Q: The target is a Parcubacteria protein containing a Phage-Barnase-EndoU-ColicinE5/D-RelE like nuclease 2 domain, and the binder is an 88-residue minibinder.

Target sequence: MFDNNTHCPYYWIKERFVSPFGTIELTAEREKHIVLFHPEVRGQRKHVNATLAEPEVIRRSRFDPKVFILYRMISQGKYLAVVVKTNHRNFILTAYLTRNIQQS

Starting design: GRPLFAIELDVPPREAEQVPEIARRARRFFRKHPEVPARVRVDGRRVIVFAYVPPDEVDDVKMDLGASLAANGVSVDDIDLTIRRLPQ

Modelled complex:
Amino acid sequence: MFDNNTHCPYYWIKERFVSPFGTIELTAEREKHIVLFHPEVRGQRKHVNATLAEPEVIRRSRFDPKVFILYRMISQGKYLAVVVKTNHRNFILTAYLTRNIQQS
Amino acid sequence: GRPLFAIELDVPPREAEQVPEIARRARRFFRKHPEVPARVRVDGRRVIVFAYVPPDEVDDVKMDLGASLAANGVSVDDIDLTIRRLPQ
Repeated sequence: MFDNNTHCPYYWIKERFVSPFGTIELTAEREKHIVLFHPEVRGQRKHVNATLAEPEVIRRSRFDPKVFILYRMISQGKYLAVVVKTNHRNFILTAYLTRNIQQS
Repeated sequence: GRPLFAIELDVPPREAEQVPEIARRARRFFRKHPEVPARVRVDGRRVIVFAYVPPDEVDDVKMDLGASLAANGVSVDDIDLTIRRLPQ
């Protein structure tokens, strides 16, 4: 049994981060999502903290005004992107590595 | 009217099994946002979004699509997202 709870605690908070939006929460369900689908982010927790606390670029979603993508370079040409949903509570939707943050 | 763009998602061979899911999610994304008329085609390992969008918004559409795919369990790190303006 990989968890100690028989019901699904999607809202269980694993970690909280400081950011320009205030506190941003990482739920157990979103952590599992990141571990499963974005394993390249594993071991990048220091960079997740830095990206949320001091993003180099903030992009607001054109389609959902409560969604923001925060970027910070972690090596040459490679960025960590952290997608945040903001409301009365702010939470991480996902995180991934990318080489593209803007084209104009 | 608005110009037509192709937003191409070039899926690497090791992620080829994701192509149907990427197409499905891209279709869902644009169904939720009818202000951007779009159609999605699959061509081998490429998922191609044909979208009518102002030129100053197309990068935002591409980036929002990428973020939505990532949020919904698509491994996007190695997917190359490119934009091409189409004639007429």

How does this design sit?

A: All structures and outcomes here are computed, with a model's judgment of the interface standing in for an assay. The binder's second helix lies across the target. Near its beginning, binder Glu57, Asp60 and Asp64 meet target Arg59, Ser61 and Arg62. Farther along, binder Ala67, Ala70 and Ala71 face target Ile69, Tyr96 and Thr94, and a loop continues toward target Leu97. Binder Phe29, His33, Val36 and Val61 gather around target Phe63.

Q: What does D64E do?

A: It is predicted to weaken binding greatly. Binder Asp64, in the second helix, hydrogen-bonds to target Ser61 and the backbone of Arg62, and rests against Phe63. The mutant has no reliable placement. Glutamate keeps the charge but adds a methylene, which suggests that length matters here.

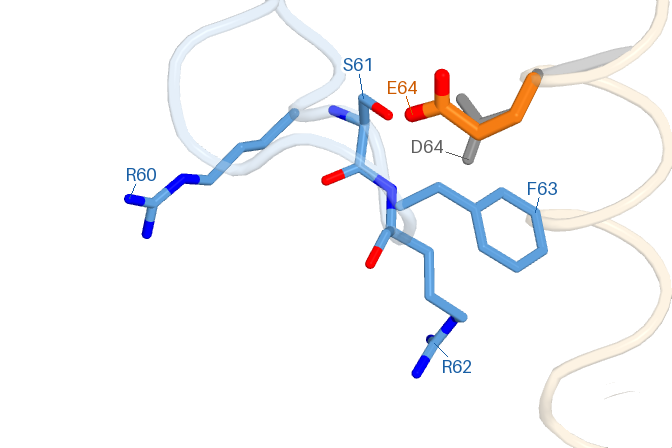
D64E, overlaid on the earlier pose near target Ser61, Arg62 and Phe63, with the old side chain gray, the new one orange and target residues blue. In every panel, a dashed line is a polar contact in that particular model; only those that persist from model to model count as bonds in the text.

Q: And H33M+S75V?

A: The calculation finds little difference, so the starting design remains the running best. Both substitutions are in binder loops. Met33 leans on target Phe63 as histidine does. Ser75 grazes target Phe37 and His38, and valine grazes only Phe37. Elsewhere, the binder picks up contacts with target Met1 and Phe2, while its Val36 leaves Phe63.

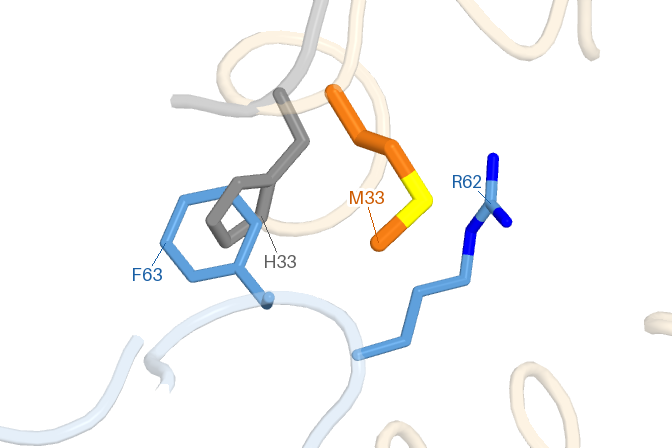
H33M beside target Arg62 and Phe63.

Q: How does D60F fare?

A: It is strongly disfavored by the calculation. Binder Asp60, in the second helix, forms a salt bridge with target Arg59 and lies against Arg62. With phenylalanine, the model cannot settle on a pose. A bulky, neutral ring is probably a poor substitute for a carboxylate beside two arginines.

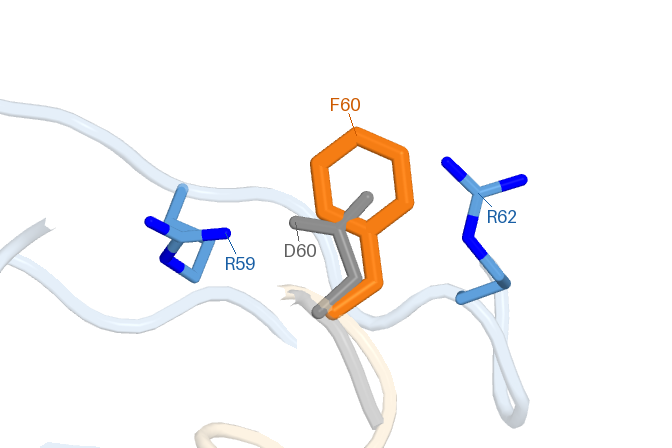
D60F, overlaid on the earlier pose near target Arg59 and Arg62.

Q: What about A70T?

A: This mutant is far less likely to bind, by the model. Binder Ala70 sits against target Tyr96, and its backbone hydrogen-bonds to target His33, His38 and Thr94. Threonine leaves the docking uncertain. Its branched side chain may not fit where the helix comes so close.

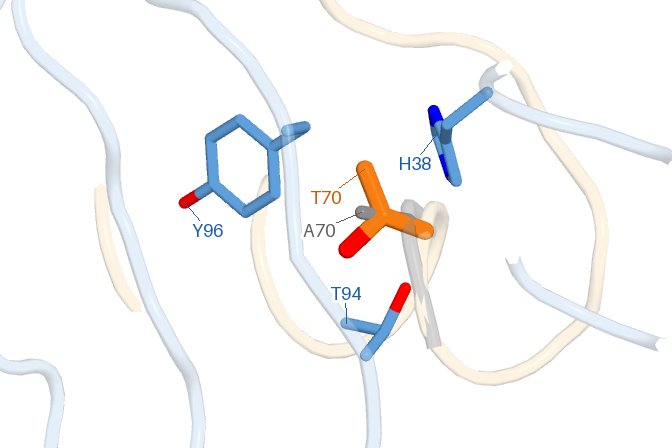
A70T among target His38, Thr94 and Tyr96.

Q: And A70G, at the same position?

A: It underperforms in silico, though less severely than threonine, and its pose is also uncertain. Glycine could still make the backbone hydrogen bonds, but it lacks the methyl group that meets target Tyr96 and tends to loosen helices. Alanine seems to supply just enough bulk.

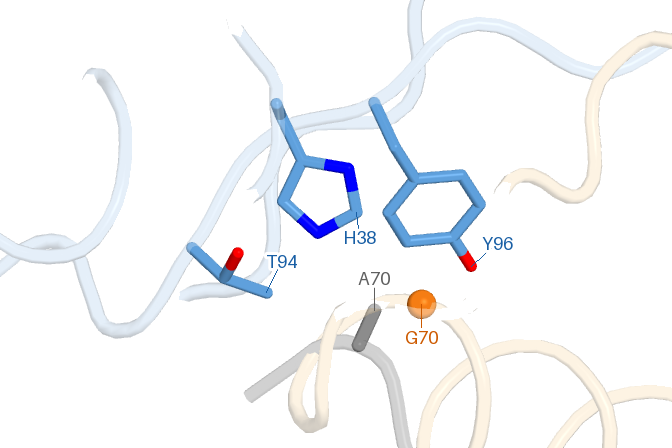
A70G among target His38, Thr94 and Tyr96.

Q: What happens with D77E?

A: It is predicted to boost binding greatly and becomes the running best. Binder Asp77, in the loop after the second helix, touches target Leu97 and lies near the like charge of Glu40. Glutamate keeps both neighbors, now touching Glu40, and reaches target Lys78 to form a salt bridge. Binder Met63 and the backbone of Ile79 also gain contacts with target Asn100. The extra reach plausibly helps, although the like charges remain close.

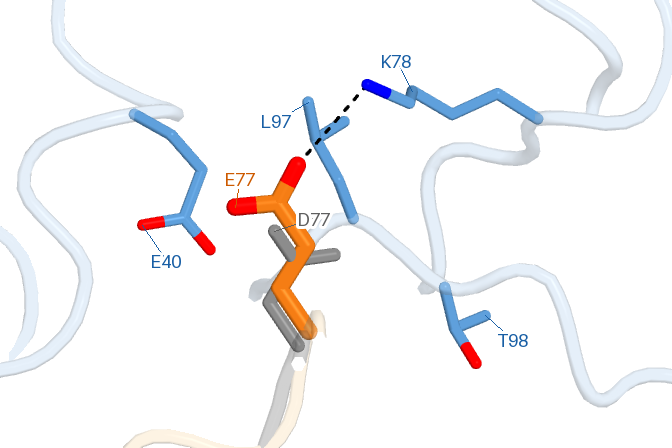
D77E with target Glu40, Lys78 and Leu97.

Q: How does E57R+A67G compare with that?

A: It underperforms badly in silico, with no dependable pose. Binder Glu57, in a loop, forms a salt bridge with target Arg62, and arginine would set two positive charges together. Binder Ala67, in the helix, contacts target Ile69 through a methyl group that glycine lacks. Either substitution could be responsible.

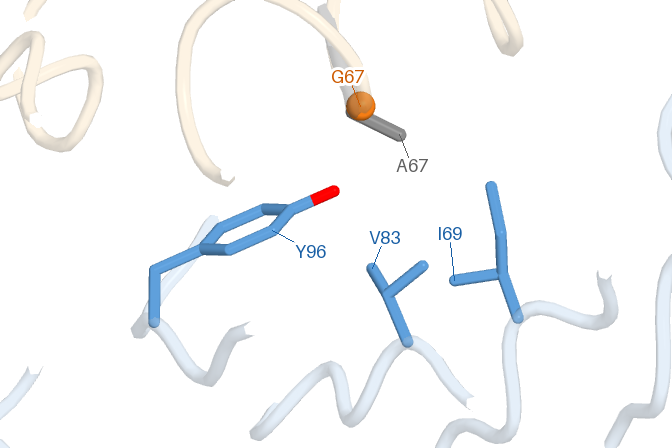
A67G, overlaid on the earlier pose near target Ile69, Val83 and Tyr96.

Q: What does G73D do?

A: The calculation strongly favors it, and it joins D77E in the running best. Binder Gly73, in the loop after the second helix, only brushes target His33 and Phe37. Aspartate hydrogen-bonds to that histidine and rests against the phenylalanine, while binder Ser75 gains a hydrogen bond to the Phe37 backbone. A short polar side chain appears to anchor a loosely attached stretch.

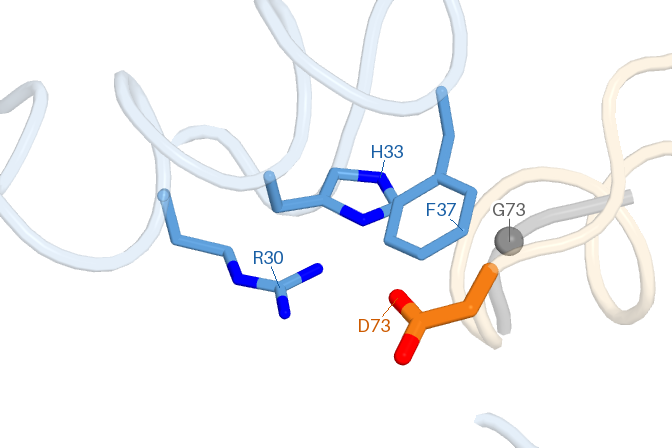
G73D with target Arg30, His33 and Phe37.

Q: And E57K+V74Q?

A: The pair is predicted to diminish binding sharply, and the model cannot place the binder with confidence. Lysine at binder position 57 gives up the salt bridge to target Arg62. Binder Val74, in a loop, has only a glancing contact with target His38 before becoming a longer, polar glutamine. Charge reversal is a suspect shared with the E57R mutant, but neither mutant isolates it.

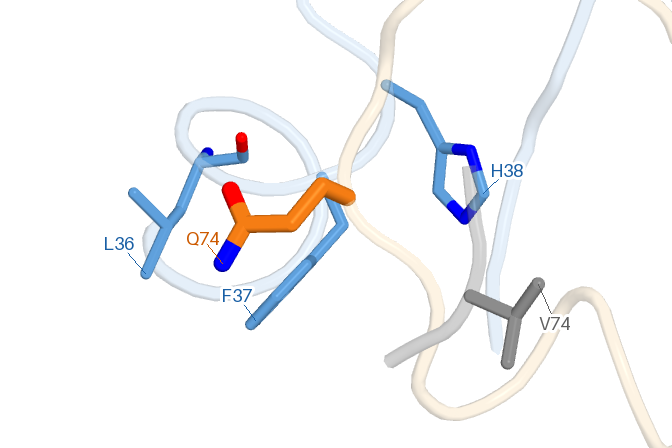
V74Q, overlaid on the earlier pose near target Leu36, Phe37 and His38.

Q: What comes of V36I+E77L?

A: This mutant is less likely to bind, by the model. In the binder's loops, Ile36 keeps valine's contact with target Phe63, and Leu77 still touches target Glu40 and Leu97. Leucine removes the like-charge pairing but also the salt bridge to Lys78. Binder Ser75 loses its hydrogen bond to target Phe37, and binder Leu81 its packing against Asn100. The loss may come from position 77, but V36I could contribute.

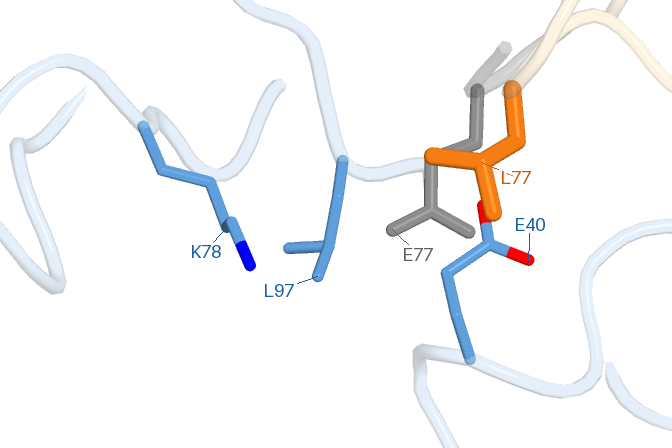
E77L with target Glu40, Lys78 and Leu97.

Q: What about S68P?

A: The calculation disfavors it heavily and yields no trustworthy pose. Binder Ser68 hardly meets the target, just skimming Phe2, but it lies within the second helix. Proline lacks the amide hydrogen that a helix needs, so it probably distorts the segment carrying Ala67 and Ala70.

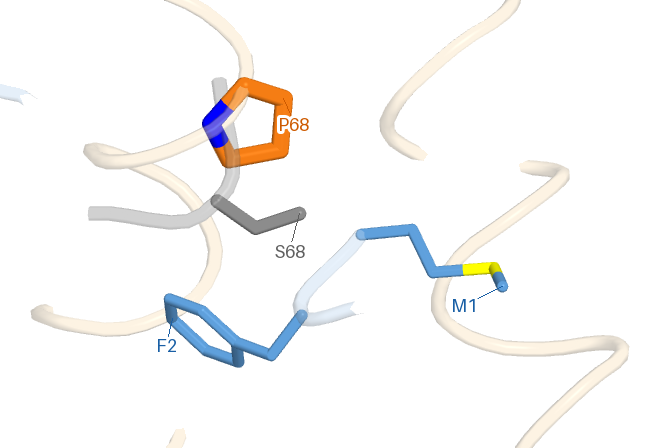
S68P, overlaid on the earlier pose near target Met1 and Phe2.

Q: How does D64E fare on the running best, with Asp73 and Glu77 present?

A: Again it is predicted to weaken binding greatly. Binder Glu64 keeps the hydrogen bonds to target Ser61 and the Arg62 backbone, but lies against Arg62 instead of Phe63. The pose shifts, and binder Ile79 loses its backbone hydrogen bond to target Asn100. The longer side chain seems to preserve its local bonds at the expense of the wider fit.

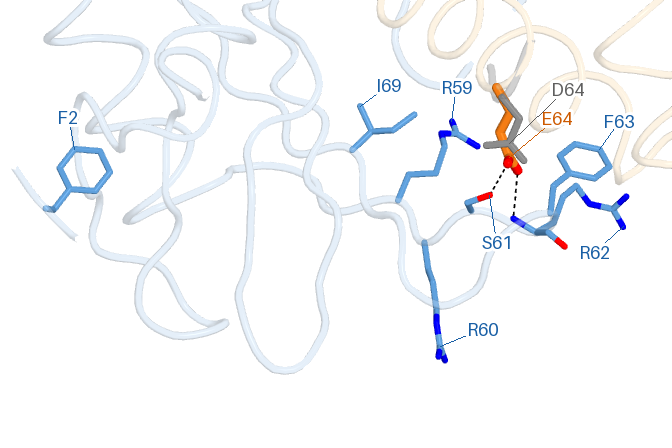
D64E among target residues including Ser61, Arg62 and Phe63.

Q: And E15L+K62A?

A: This mutant outperforms the running best in silico, and both substitutions are carried forward. Neither binder position, 15 in a loop or 62 in the second helix, touches the target consistently before or after. Binder Asp59 gains hydrogen bonds to the backbones of target Gln103 and Ser104. Meanwhile binder Met63 leaves target Tyr71, and binder Glu77 loses Leu97 and Lys78, so that salt bridge appears dispensable. The contacts do not explain the gain, and neither substitution can be credited alone.

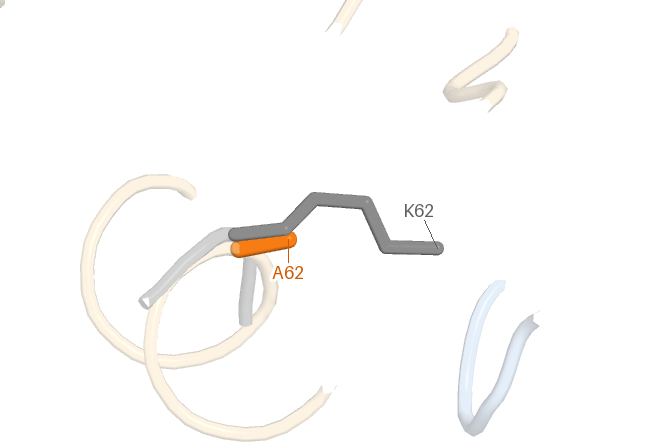
K62A, with no target residue near enough to be drawn.

Q: What does D60I do?

A: Predicted binding diminishes steeply, and the pose becomes uncertain. Isoleucine at binder position 60 cannot make the salt bridge to target Arg59. Since phenylalanine is also disfavored, the likely need beside Arg59 and Arg62 is a negative charge, which neither hydrophobic side chain offers.

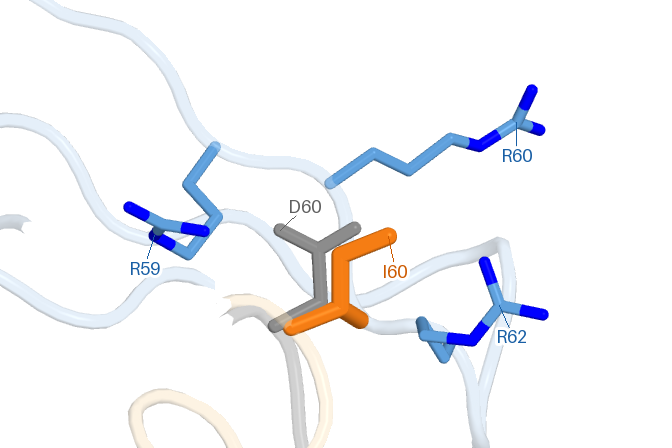
D60I, overlaid on the earlier pose near target Arg59, Arg60 and Arg62.

Q: And D73G?

A: It makes the design far less likely to bind, by the model. Glycine loses the hydrogen bond to target His33 and the firm contact with Phe37. Binder Ser75 lets go of the Phe37 backbone, and binder Leu81 of target Gln103. Binder Glu77 regains target Lys78 and Leu97, which does not compensate. The reversal supports the view that Asp73 anchors this loop.

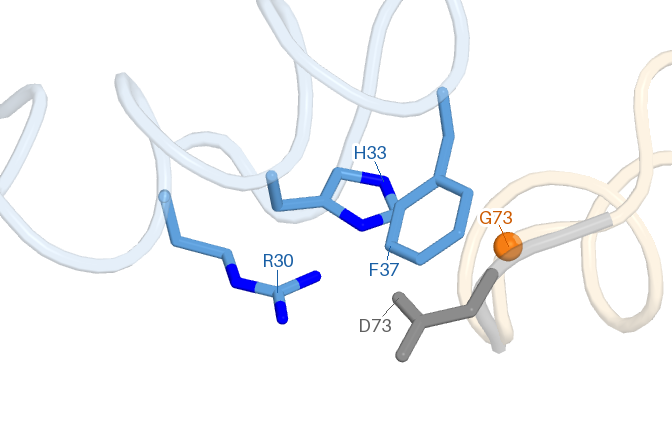
D73G with target Arg30, His33 and Phe37.

Q: How about A67E+A70L?

A: The calculation strongly disfavors the pair and finds no convincing placement. Glutamate would put a charge where binder Ala67 meets hydrophobic target Ile69, and leucine would add bulk where binder Ala70 meets Tyr96. Crowding of this helix face is plausible, though the two effects cannot be separated.

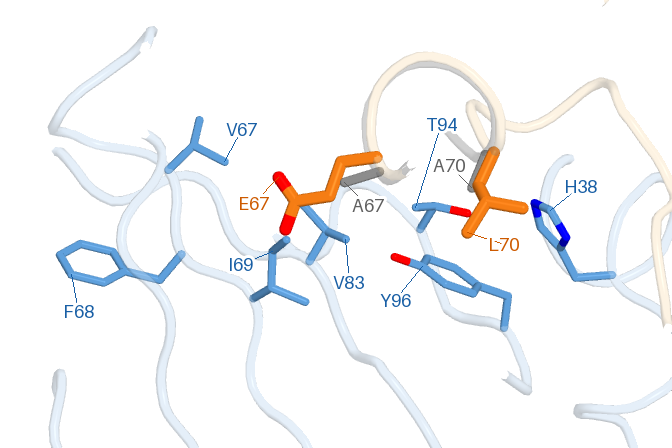
A67E+A70L, overlaid on the earlier pose near target His38, Ile69, Thr94 and Tyr96.

Q: Which design is best overall?

A: The one carrying E15L+K62A+G73D+D77E. It far outperforms the starting design in silico, and its interface is predicted with confidence.

Final design: GRPLFAIELDVPPRLAEQVPEIARRARRFFRKHPEVPARVRVDGRRVIVFAYVPPDEVDDVAMDLGASLAANDVSVEDIDLTIRRLPQ

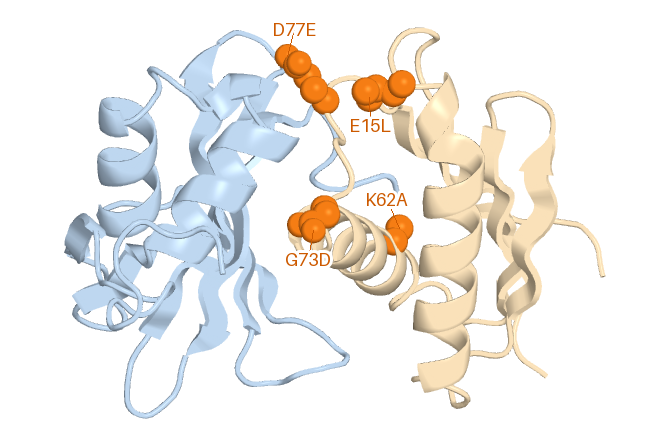
The final complex, with the target pale blue, the binder pale orange and side chains that differ from the start as orange spheres.

Q: What does this target want from a binder?

A: The predictions favor an intact helix with acidic residues at one end and small ones farther along. Binder Asp60 pairs with target Arg59, and Asp64 suits Ser61 and the Arg62 backbone better than the longer glutamate does. Binder Glu57, opposite Arg62, is probably worth keeping, as is Ala67 against Ile69, though both change only in double mutants. At binder position 70, against Tyr96, alanine is favored over both glycine and threonine.

In the following loop, the predictions favor Asp73 against target His33 and Phe37, and glutamate over aspartate at 77, even without a lasting salt bridge. Binder Phe29, His33, Val36 and Val61 cover target Phe63, with methionine apparently tolerated at 33. Leu15 and Ala62 are favored together for reasons that remain unclear.

The predictions argue against hydrophobic residues at binder position 60, extra length at 64, proline at 68 and glycine at 73. More tentatively, they also argue against positive charge at 57, glycine or glutamate at 67, and leucine at 70 or 77.